# Mutational analysis of an antibody Fv designed against a PucR family regulator

The target was a PucR family transcriptional regulator from an unclassified Pseudomonas, possibly a single domain of it. The site was a largely helical surface with adjoining loops.

Target sequence: MLGALADYDLQQGGQLQHTLRVFLEQNRAWQKSAQRLNVHKQTLVYRIRRIEEITGRSLDLTEDVAILRIAFCSAEIAGISGVSE

Starting Fv: VH: DVQLQESGPSLVKPSQTLSLTCSVTGDSDDFPLVSWIRKFPGNRLEYMGYVLFNGNTGYNPSLKSRISITRDTSKNQYYLDLNSVTTEDTATYYCANSTLKYWGQGTLVTVSA VL: DIVLTQSPATLSVTPGNSVSLSCRASQSVNRSLHWYQQKSHESPRLLIKYASVLLSGIPSRFSGSGSGTDFTLSINSVETEDFGMYFCQQAFPQIKTFGGGTKLEIK

Predicted structure:
Amino acid sequence: MLGALADYDLQQGGQLQHTLRVFLEQNRAWQKSAQRLNVHKQTLVYRIRRIEEITGRSLDLTEDVAILRIAFCSAEIAGISGVSE
Amino acid sequence: DVQLQESGPSLVKPSQTLSLTCSVTGDSDDFPLVSWIRKFPGNRLEYMGYVLFNGNTGYNPSLKSRISITRDTSKNQYYLDLNSVTTEDTATYYCANSTLKYWGQGTLVTVSA
Amino acid sequence: DIVLTQSPATLSVTPGNSVSLSCRASQSVNRSLHWYQQKSHESPRLLIKYASVLLSGIPSRFSGSGSGTDFTLSINSVETEDFGMYFCQQAFPQIKTFGGGTKLEIK
């Protein structure tokens, strides 16, 4: 699922994966996330809706948020392991 | 709560431009874009396109030579123009938010000589 | 272009019975498949988002399942207010498309 965002970002030159990471790190705080990303709040809303469409997960649901947080943790662990391997 | 309402003429002659307005009221974070959708007689739905808050658009390829979607941020209004209409453009026209959760009530537009 | 094929086109049912409506996509849409109900003279009403997430205020007799290309909307114990048109809709790619609809009518 994070792979689908990465693929979309590569093809379209987008920042959706990075946007999702920041949004989750800021506990889905709209204003703080927009400030951290240096974008207008409505740009952030648009990106989040695109992320939901691409991943098929709703950021309004605790279960889907947990799945996405775990996916980032797994990717970080794999990235560290990938460097070692 | 959020409300959308379509307005415009109910009758348009062939070859003319169909022009509709979507007025949005209420508070919602779900309006980075507004979409236009139409329903033909026979219950087929067609997504027509959208306009982003920054003015950028995306159009259904079947309509791209005839469609224009614009907005007026000061009035919170969104506009659909469909050029060179024919009787096959007779439909109920809706505007909706980015997630297609909030829809206007729809306006029937008949294209007839 | 992603084509959504809904079946059956018409489904006649006696209230109290359960039904399932099918939506098949021409290529994978992952879980980005939504279900709408439209009754006569009303706007479409979003019932289920992302294949299986029931919206607030929608009766629990509605449920959705599926992923990839094959999706199902189920209504347990159909009630008289459930008759009308049902549409599936995909949001991926950028231009959204709708299925042709299933008419649920009284038998």

The prefixes H: and L: mark the binder's heavy and light chains, each numbered sequentially; unprefixed residues belong to the target. All structures and binding changes were computed, and none was measured experimentally. Each step was compared with the baseline, the best design up to that point.

## 1. L:Tyr50 and L:Ala91

Applied to this binder, L:tyrosine 50 to threonine with L:alanine 91 to leucine was predicted to be strongly detrimental. No reliable pose emerged. L:Tyr50 in CDR-L2 had covered Glu52, Glu53 and Gly56, and L:Ala91 in CDR-L3 had rested against Glu53. Threonine may have been too short, or leucine too bulky.

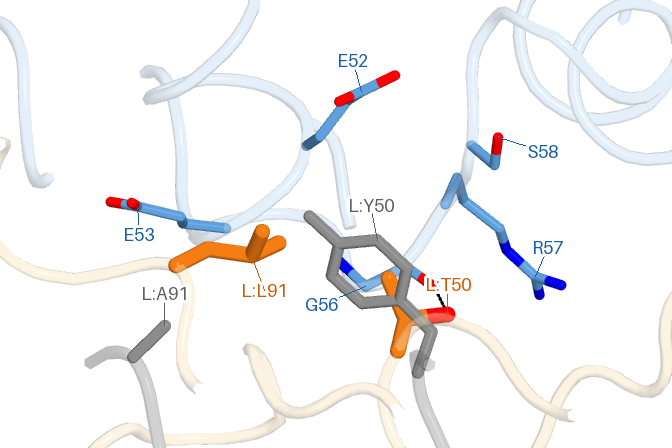
L:Tyr50 to threonine and L:Ala91 to leucine near Glu52, Glu53 and Gly56, with old side chains gray, new ones orange and target residues blue. Here and below, any dashes link polar atoms that lie close in one sampled model; the text follows the consensus of the predictions, so the two can differ.

## 2. L:Val53, L:Pro93 and L:Gln94

For binding, L:valine 53 to asparagine, L:proline 93 to serine and L:glutamine 94 to aspartate were together predicted to be highly unfavorable. Placement became uncertain. L:Val53 had packed against Leu61, L:Gln94 had grazed Arg50, and L:Pro93 had lacked a stable partner. These sparse contacts did not explain the decline.

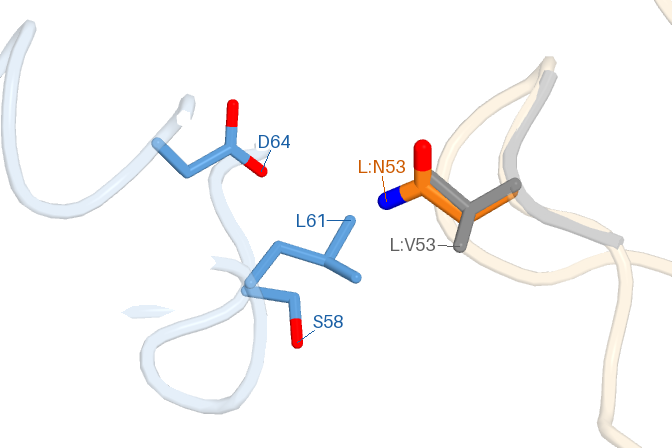
L:Val53 to asparagine near Ser58, Leu61 and Asp64, overlaid on the baseline pose.

## 3. H:Asp29, H:Pro32 and L:Ala91

According to the prediction, combining H:aspartate 29 to asparagine, H:proline 32 to glutamine and L:alanine 91 to valine made binding far worse. The complex could not be modelled confidently. In CDR-H1, H:Asp29 had paired with Lys41, and H:Pro32 had sat against Val45 and Tyr46. Larger residues at H:32 and L:91 may have crowded the interface.

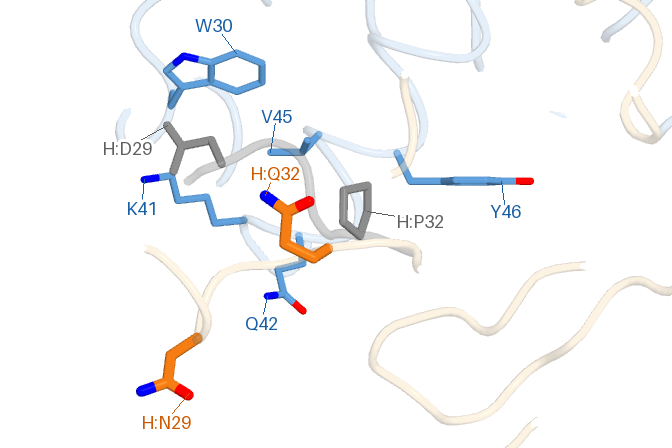
H:Pro32 to glutamine and H:Asp29 to asparagine near Lys41, Val45 and Tyr46, overlaid on the baseline pose.

## 4. H:Asp30, H:Pro32 and L:Tyr50

Applied together, H:aspartate 30 to asparagine, H:proline 32 to serine and L:tyrosine 50 to leucine were predicted to be detrimental. No dependable pose resulted. The mutations removed the charge paired with Arg49, a nonpolar contact with Val45 and Tyr46, and the ring over Glu52 and Glu53; their effects were inseparable.

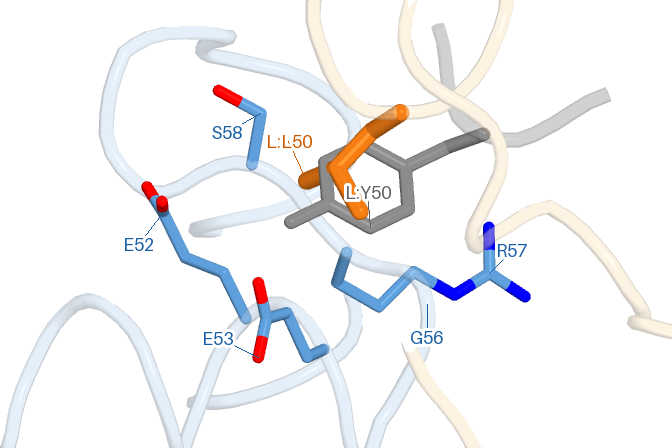
L:Tyr50 to leucine near Glu52, Glu53 and Gly56.

## 5. H:Asp29, H:Pro32 and L:Tyr50

For modelled binding, H:aspartate 29 to tyrosine, H:proline 32 to isoleucine and L:tyrosine 50 to alanine were very damaging. The binder's position was unresolved. Besides removing the charge facing Lys41, the combination again enlarged H:32 and stripped the L:50 ring, possibly spoiling the fit of both chains.

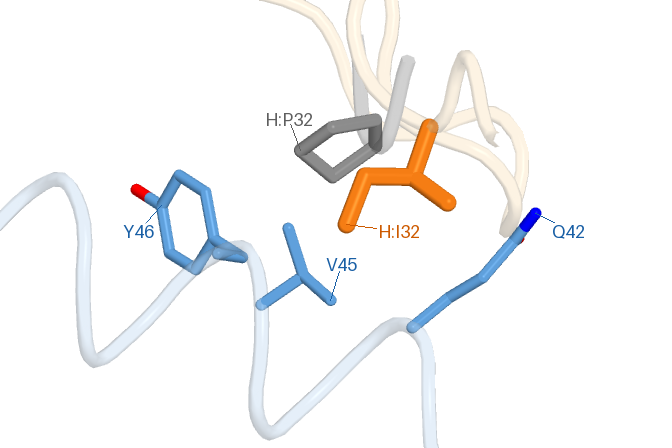
H:Pro32 to isoleucine near Gln42, Val45 and Tyr46, overlaid on the baseline pose.

## 6. H:Phe31, H:Leu52 and H:Phe53

The variant with H:phenylalanine 31 to tyrosine, H:leucine 52 to lysine and H:phenylalanine 53 to leucine was predicted to bind far worse. It gave no trustworthy pose. H:Phe31 had only brushed Gln42, whereas in CDR-H2, H:Leu52 had packed against Tyr46 and H:Phe53 against Gln42 and Thr43. A charge and a smaller side chain plausibly disrupted this packing.

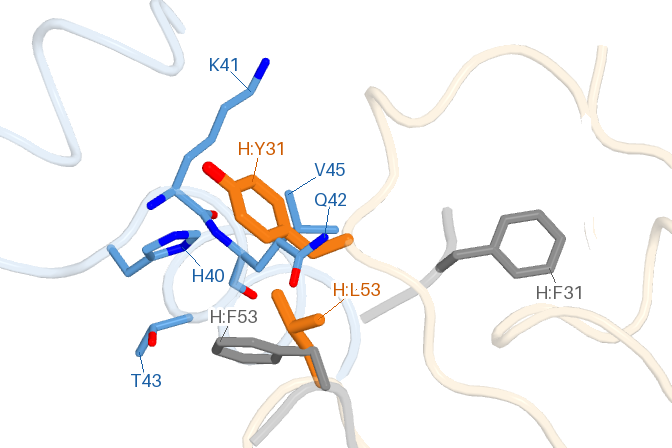
H:Phe31 to tyrosine and H:Phe53 to leucine near Gln42 and Thr43, overlaid on the baseline pose.

## 7. H:Phe31, L:Val53 and L:Gln94

Applied to this binder, H:phenylalanine 31 to valine, L:valine 53 to asparagine and L:glutamine 94 to aspartate were predicted to be beneficial, and became the baseline. L:Asp94 formed a salt bridge with Arg50, L:Asn53 still packed against Leu61, and H:Val31 remained peripheral. The backbones of H:Ser28 and L:Phe92 gained hydrogen bonds to Gln42 and Arg50, respectively, while H:Asp30 lost its bridge to Arg49. Both light-chain mutations had appeared in step 2, so their effect evidently depended on context.

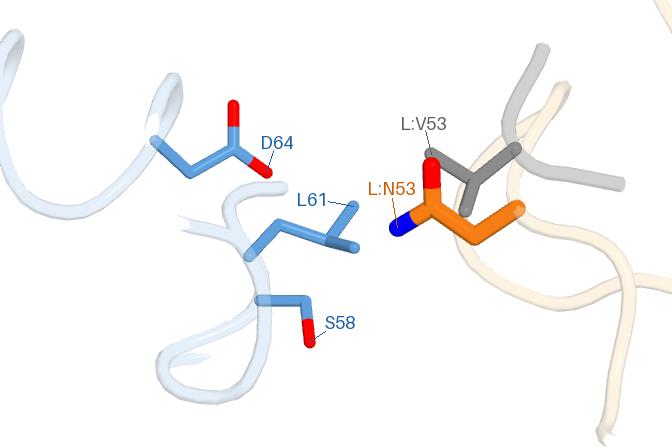
L:Val53 to asparagine near Ser58, Leu61 and Asp64.

## 8. L:Ser32 and L:Asp94

For binding, L:serine 32 to glycine with L:aspartate 94 to glycine was predicted to be severely detrimental. No clear pose remained. L:Ser32 in CDR-L1 had hydrogen-bonded to the Glu53 backbone, and L:Asp94 had engaged Arg50. Glycine offers neither side-chain contact and may have loosened both loops.

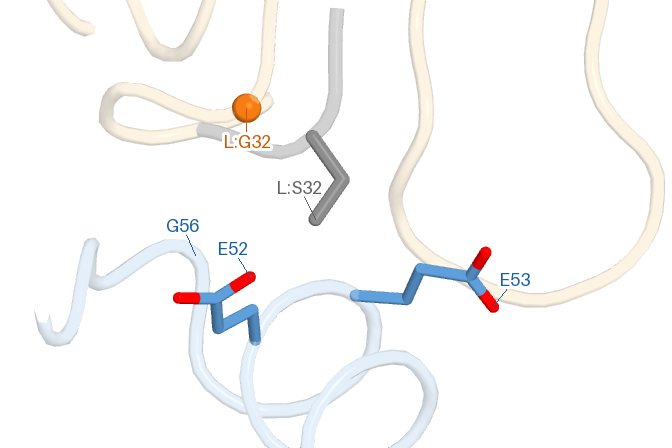
L:Ser32 to glycine near Glu52, Glu53 and Gly56.

## 9. H:Val31, H:Phe53 and L:Phe92

According to the prediction, H:valine 31 to tyrosine, H:phenylalanine 53 to asparagine and L:phenylalanine 92 to lysine greatly weakened binding. Placement was unreliable. The rings against Gln42, Thr43 and Ile54 were removed, probably costing packing, and lysine added positive charge near Arg50.

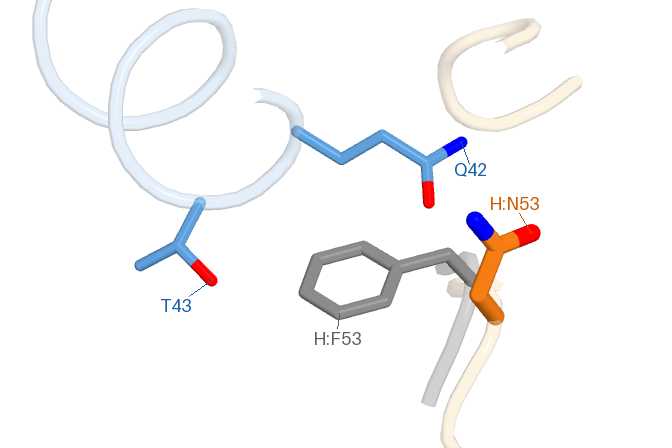
H:Phe53 to asparagine near Gln42 and Thr43, overlaid on the baseline pose.

## 10. H:Asn54 and L:Pro93

Applied to the baseline, H:asparagine 54 to aspartate with L:proline 93 to serine was predicted to be beneficial, and both were retained. H:54 had no stable contact before or after, and L:93 still only grazed Arg50. L:Asn30 gained a hydrogen bond to the Ile54 backbone, while H:Asp29 and L:Asn53 lost packing against Lys41 and Leu61, respectively. Any benefit was probably indirect. The new baseline contained all three mutations from step 2.

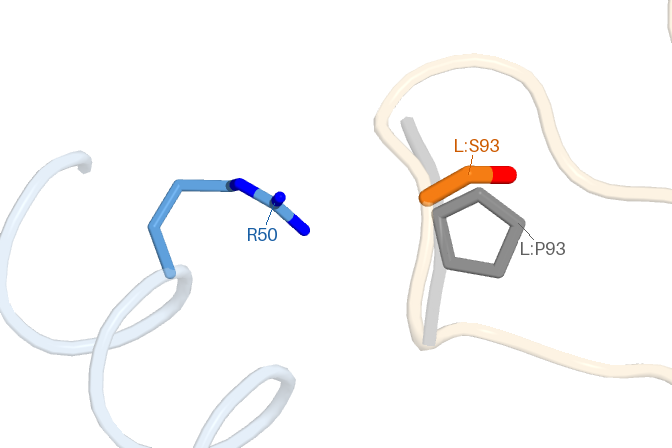
L:Pro93 to serine near Arg50.

## 11. H:Asp29 and L:Arg31

For predicted binding, H:aspartate 29 to histidine with L:arginine 31 to leucine was highly detrimental. The model found no convincing pose. H:Asp29 had paired with Lys41, and L:Arg31 had packed against Gly56 and hydrogen-bonded to its backbone. Relieving the like-charge proximity of L:Arg31 to Arg57 apparently did not compensate.

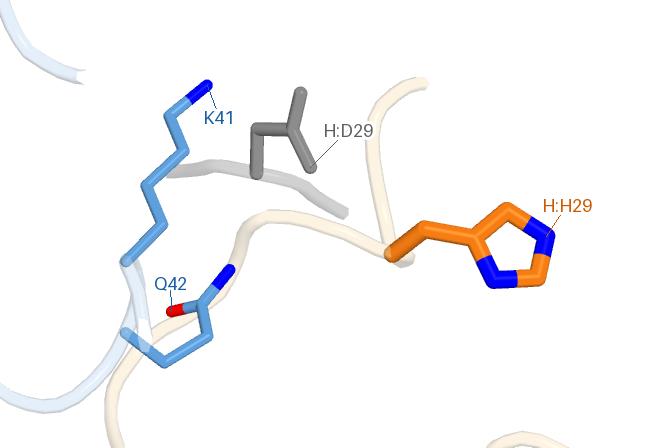
H:Asp29 to histidine near Lys41 and Gln42, overlaid on the baseline pose.

## 12. H:Ser28, L:Arg31 and L:Asp94

The variant with H:serine 28 to tryptophan, L:arginine 31 to isoleucine and L:aspartate 94 to valine was predicted to bind much worse. Its pose was indeterminate. Tryptophan added bulk where serine had skimmed Gln42, and the branched residues could not reproduce the side-chain polarity facing Gly56 and Arg50. Any of these could have contributed.

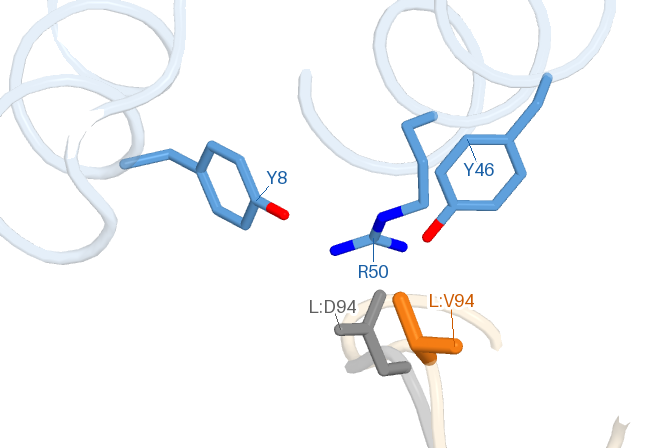
L:Asp94 to valine near Tyr8, Tyr46 and Arg50, overlaid on the baseline pose.

## 13. H:Leu33, L:Asn53 and L:Ser93

Applied together, H:leucine 33 to phenylalanine, L:asparagine 53 to aspartate and L:serine 93 to aspartate were predicted to be detrimental. H:Phe33 lost leucine's packing against Tyr46, suggesting a poorer fit, and L:Tyr50 no longer packed against Glu53. Both aspartates stayed peripheral, although L:Asp93 now brushed the like-charged Glu53 as well as Arg50.

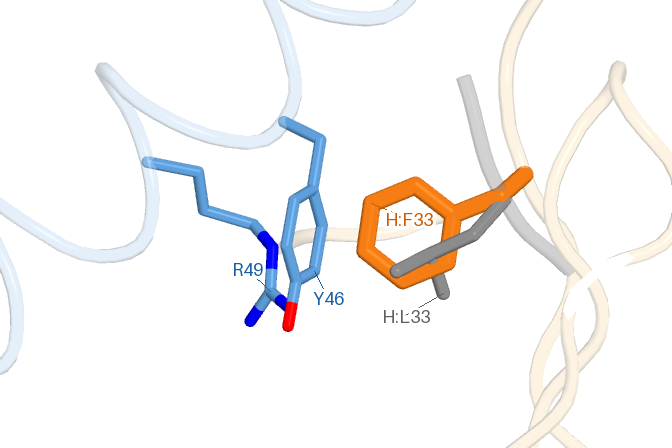
H:Leu33 to phenylalanine near Tyr46 and Arg49.

## 14. L:Ser32 and L:Ser93

For binding, L:serine 32 to isoleucine with L:serine 93 to tyrosine was predicted to be strongly detrimental. L:Ile32 packed against Glu53 and Ile54 but lacked serine's hydrogen bond. L:Tyr93, replacing a marginal Arg50 contact, reached Gln11 and Gln12. The pose shifted, gaining hydrogen bonds to Tyr8, Thr43 and Arg50 but breaking the contacts of H:Asp29 with Lys41, H:Pro32 with Val45 and L:Asn30 with Ile54. The new contacts apparently did not offset the displacement.

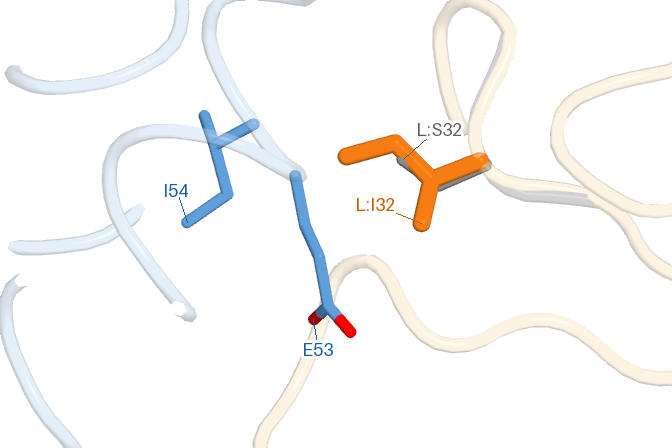
L:Ser32 to isoleucine near Glu53 and Ile54, with the old binder overlaid on the new pose.

## 15. L:Arg31, L:Phe92 and L:Asp94

According to the prediction, the variant with L:arginine 31 to isoleucine, L:phenylalanine 92 to tyrosine and L:aspartate 94 to lysine bound far worse. No credible pose was obtained. Tyrosine conserved the ring that had faced Ile54, but lysine may have repelled Arg50, and the arginine contacting Gly56 was again missing.

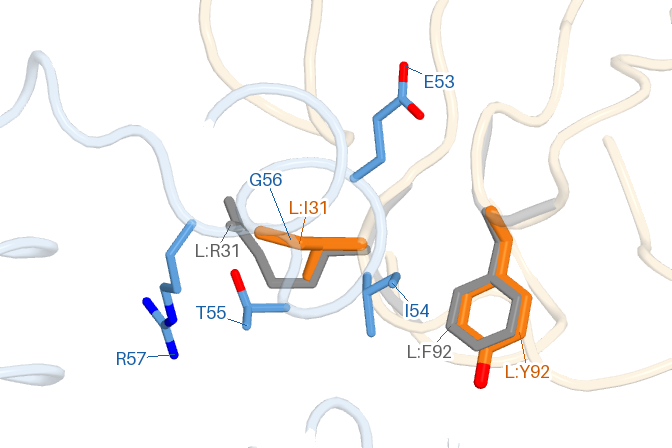
L:Arg31 to isoleucine and L:Phe92 to tyrosine near Ile54, Gly56 and Arg57, overlaid on the baseline pose.

## 16. L:Phe92 and L:Asp94

Applied to this binder, L:phenylalanine 92 to tyrosine with L:aspartate 94 to leucine was predicted to be roughly neutral, and was not retained. L:Tyr92 preserved the backbone hydrogen bond to Arg50 and the packing against Ile54. L:Leu94 packed against Arg50 in place of the salt bridge. That bridge thus appeared dispensable, and tyrosine seemed an unlikely cause of the decline in step 15.

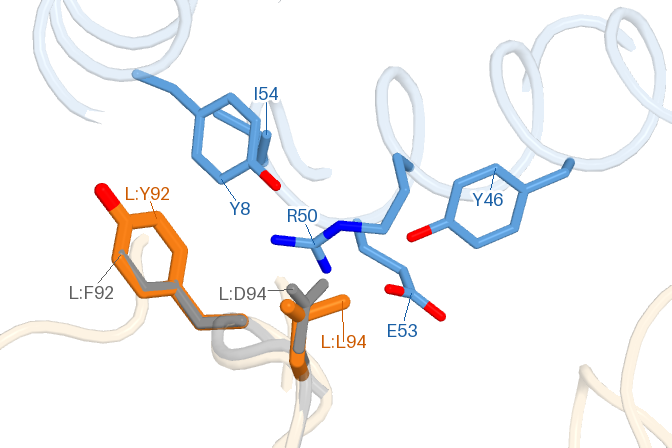
L:Phe92 to tyrosine and L:Asp94 to leucine near Arg50 and Ile54.

## 17. H:Pro32, H:Val34 and H:Leu100

For binding, H:proline 32 to alanine, H:valine 34 to tryptophan and H:leucine 100 to methionine were predicted to be beneficial, and were retained. Proline had by then packed only against Val45; alanine also contacted Tyr46 and formed a backbone hydrogen bond to Gln42, possibly through the amide hydrogen that proline lacks. H:Asp30 packed against Val45 and recovered its Arg49 bridge, while H:Asp29 exchanged its Lys41 bridge for a backbone hydrogen bond to Gln42. Neither H:34 nor H:100 had a stable target contact before or after, though indirect contributions remained possible.

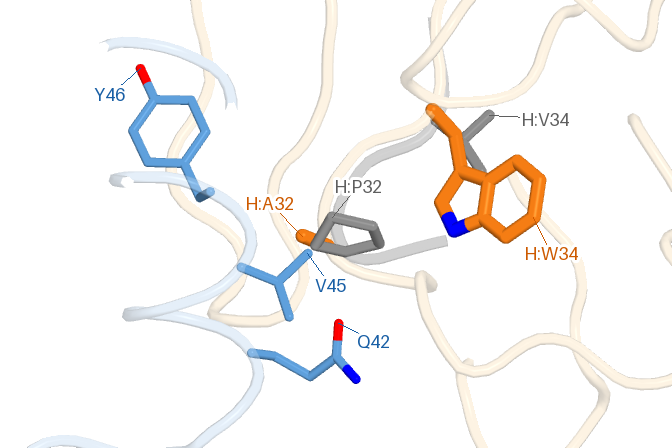
H:Pro32 to alanine and H:Val34 to tryptophan, with Gln42, Val45 and Tyr46.

## Final design and target preferences

Step 17 gave the best design, combining the mutations of steps 7, 10 and 17. It was predicted to bind far better than the starting Fv, with moderate confidence in the interface.

Final Fv: VH: DVQLQESGPSLVKPSQTLSLTCSVTGDSDDVALWSWIRKFPGNRLEYMGYVLFDGNTGYNPSLKSRISITRDTSKNQYYLDLNSVTTEDTATYYCANSTMKYWGQGTLVTVSA VL: DIVLTQSPATLSVTPGNSVSLSCRASQSVNRSLHWYQQKSHESPRLLIKYASNLLSGIPSRFSGSGSGTDFTLSINSVETEDFGMYFCQQAFSDIKTFGGGTKLEIK

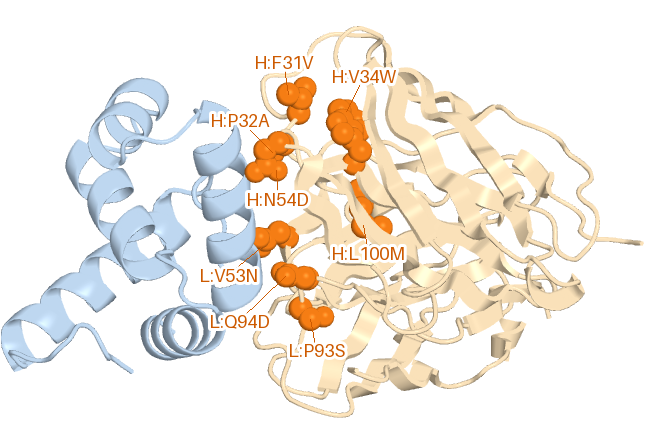
The final complex, with the target pale blue, the binder pale orange and side chains differing from the start as orange spheres.

Because mutations were always combined, individual preferences remained inferences. On the heavy chain, the predictions favored a CDR-H1 backbone able to hydrogen-bond to Gln42, aspartate at H:30 for Arg49, and a small nonpolar H:32 against Val45 and Tyr46. They also favored leucines at H:33 and H:52 against Tyr46, and an aromatic H:53 beside His40 and Gln42.

On the light chain, they favored Asn30, Arg31 and Ser32 as hydrogen-bonding partners for the target backbone at Ile54, Gly56 and Glu53, respectively. Glu53 was further enclosed by L:Tyr50, the small L:Ala91 and a salt bridge from L:Lys96. An aromatic L:92 suited Ile54, and either aspartate or leucine at L:94 suited Arg50.

The predictions disfavored combinations that removed the rings at L:50 or H:53, enlarged H:32, H:33 or L:91, replaced L:Arg31 or L:Ser32, or added lysine near Arg50.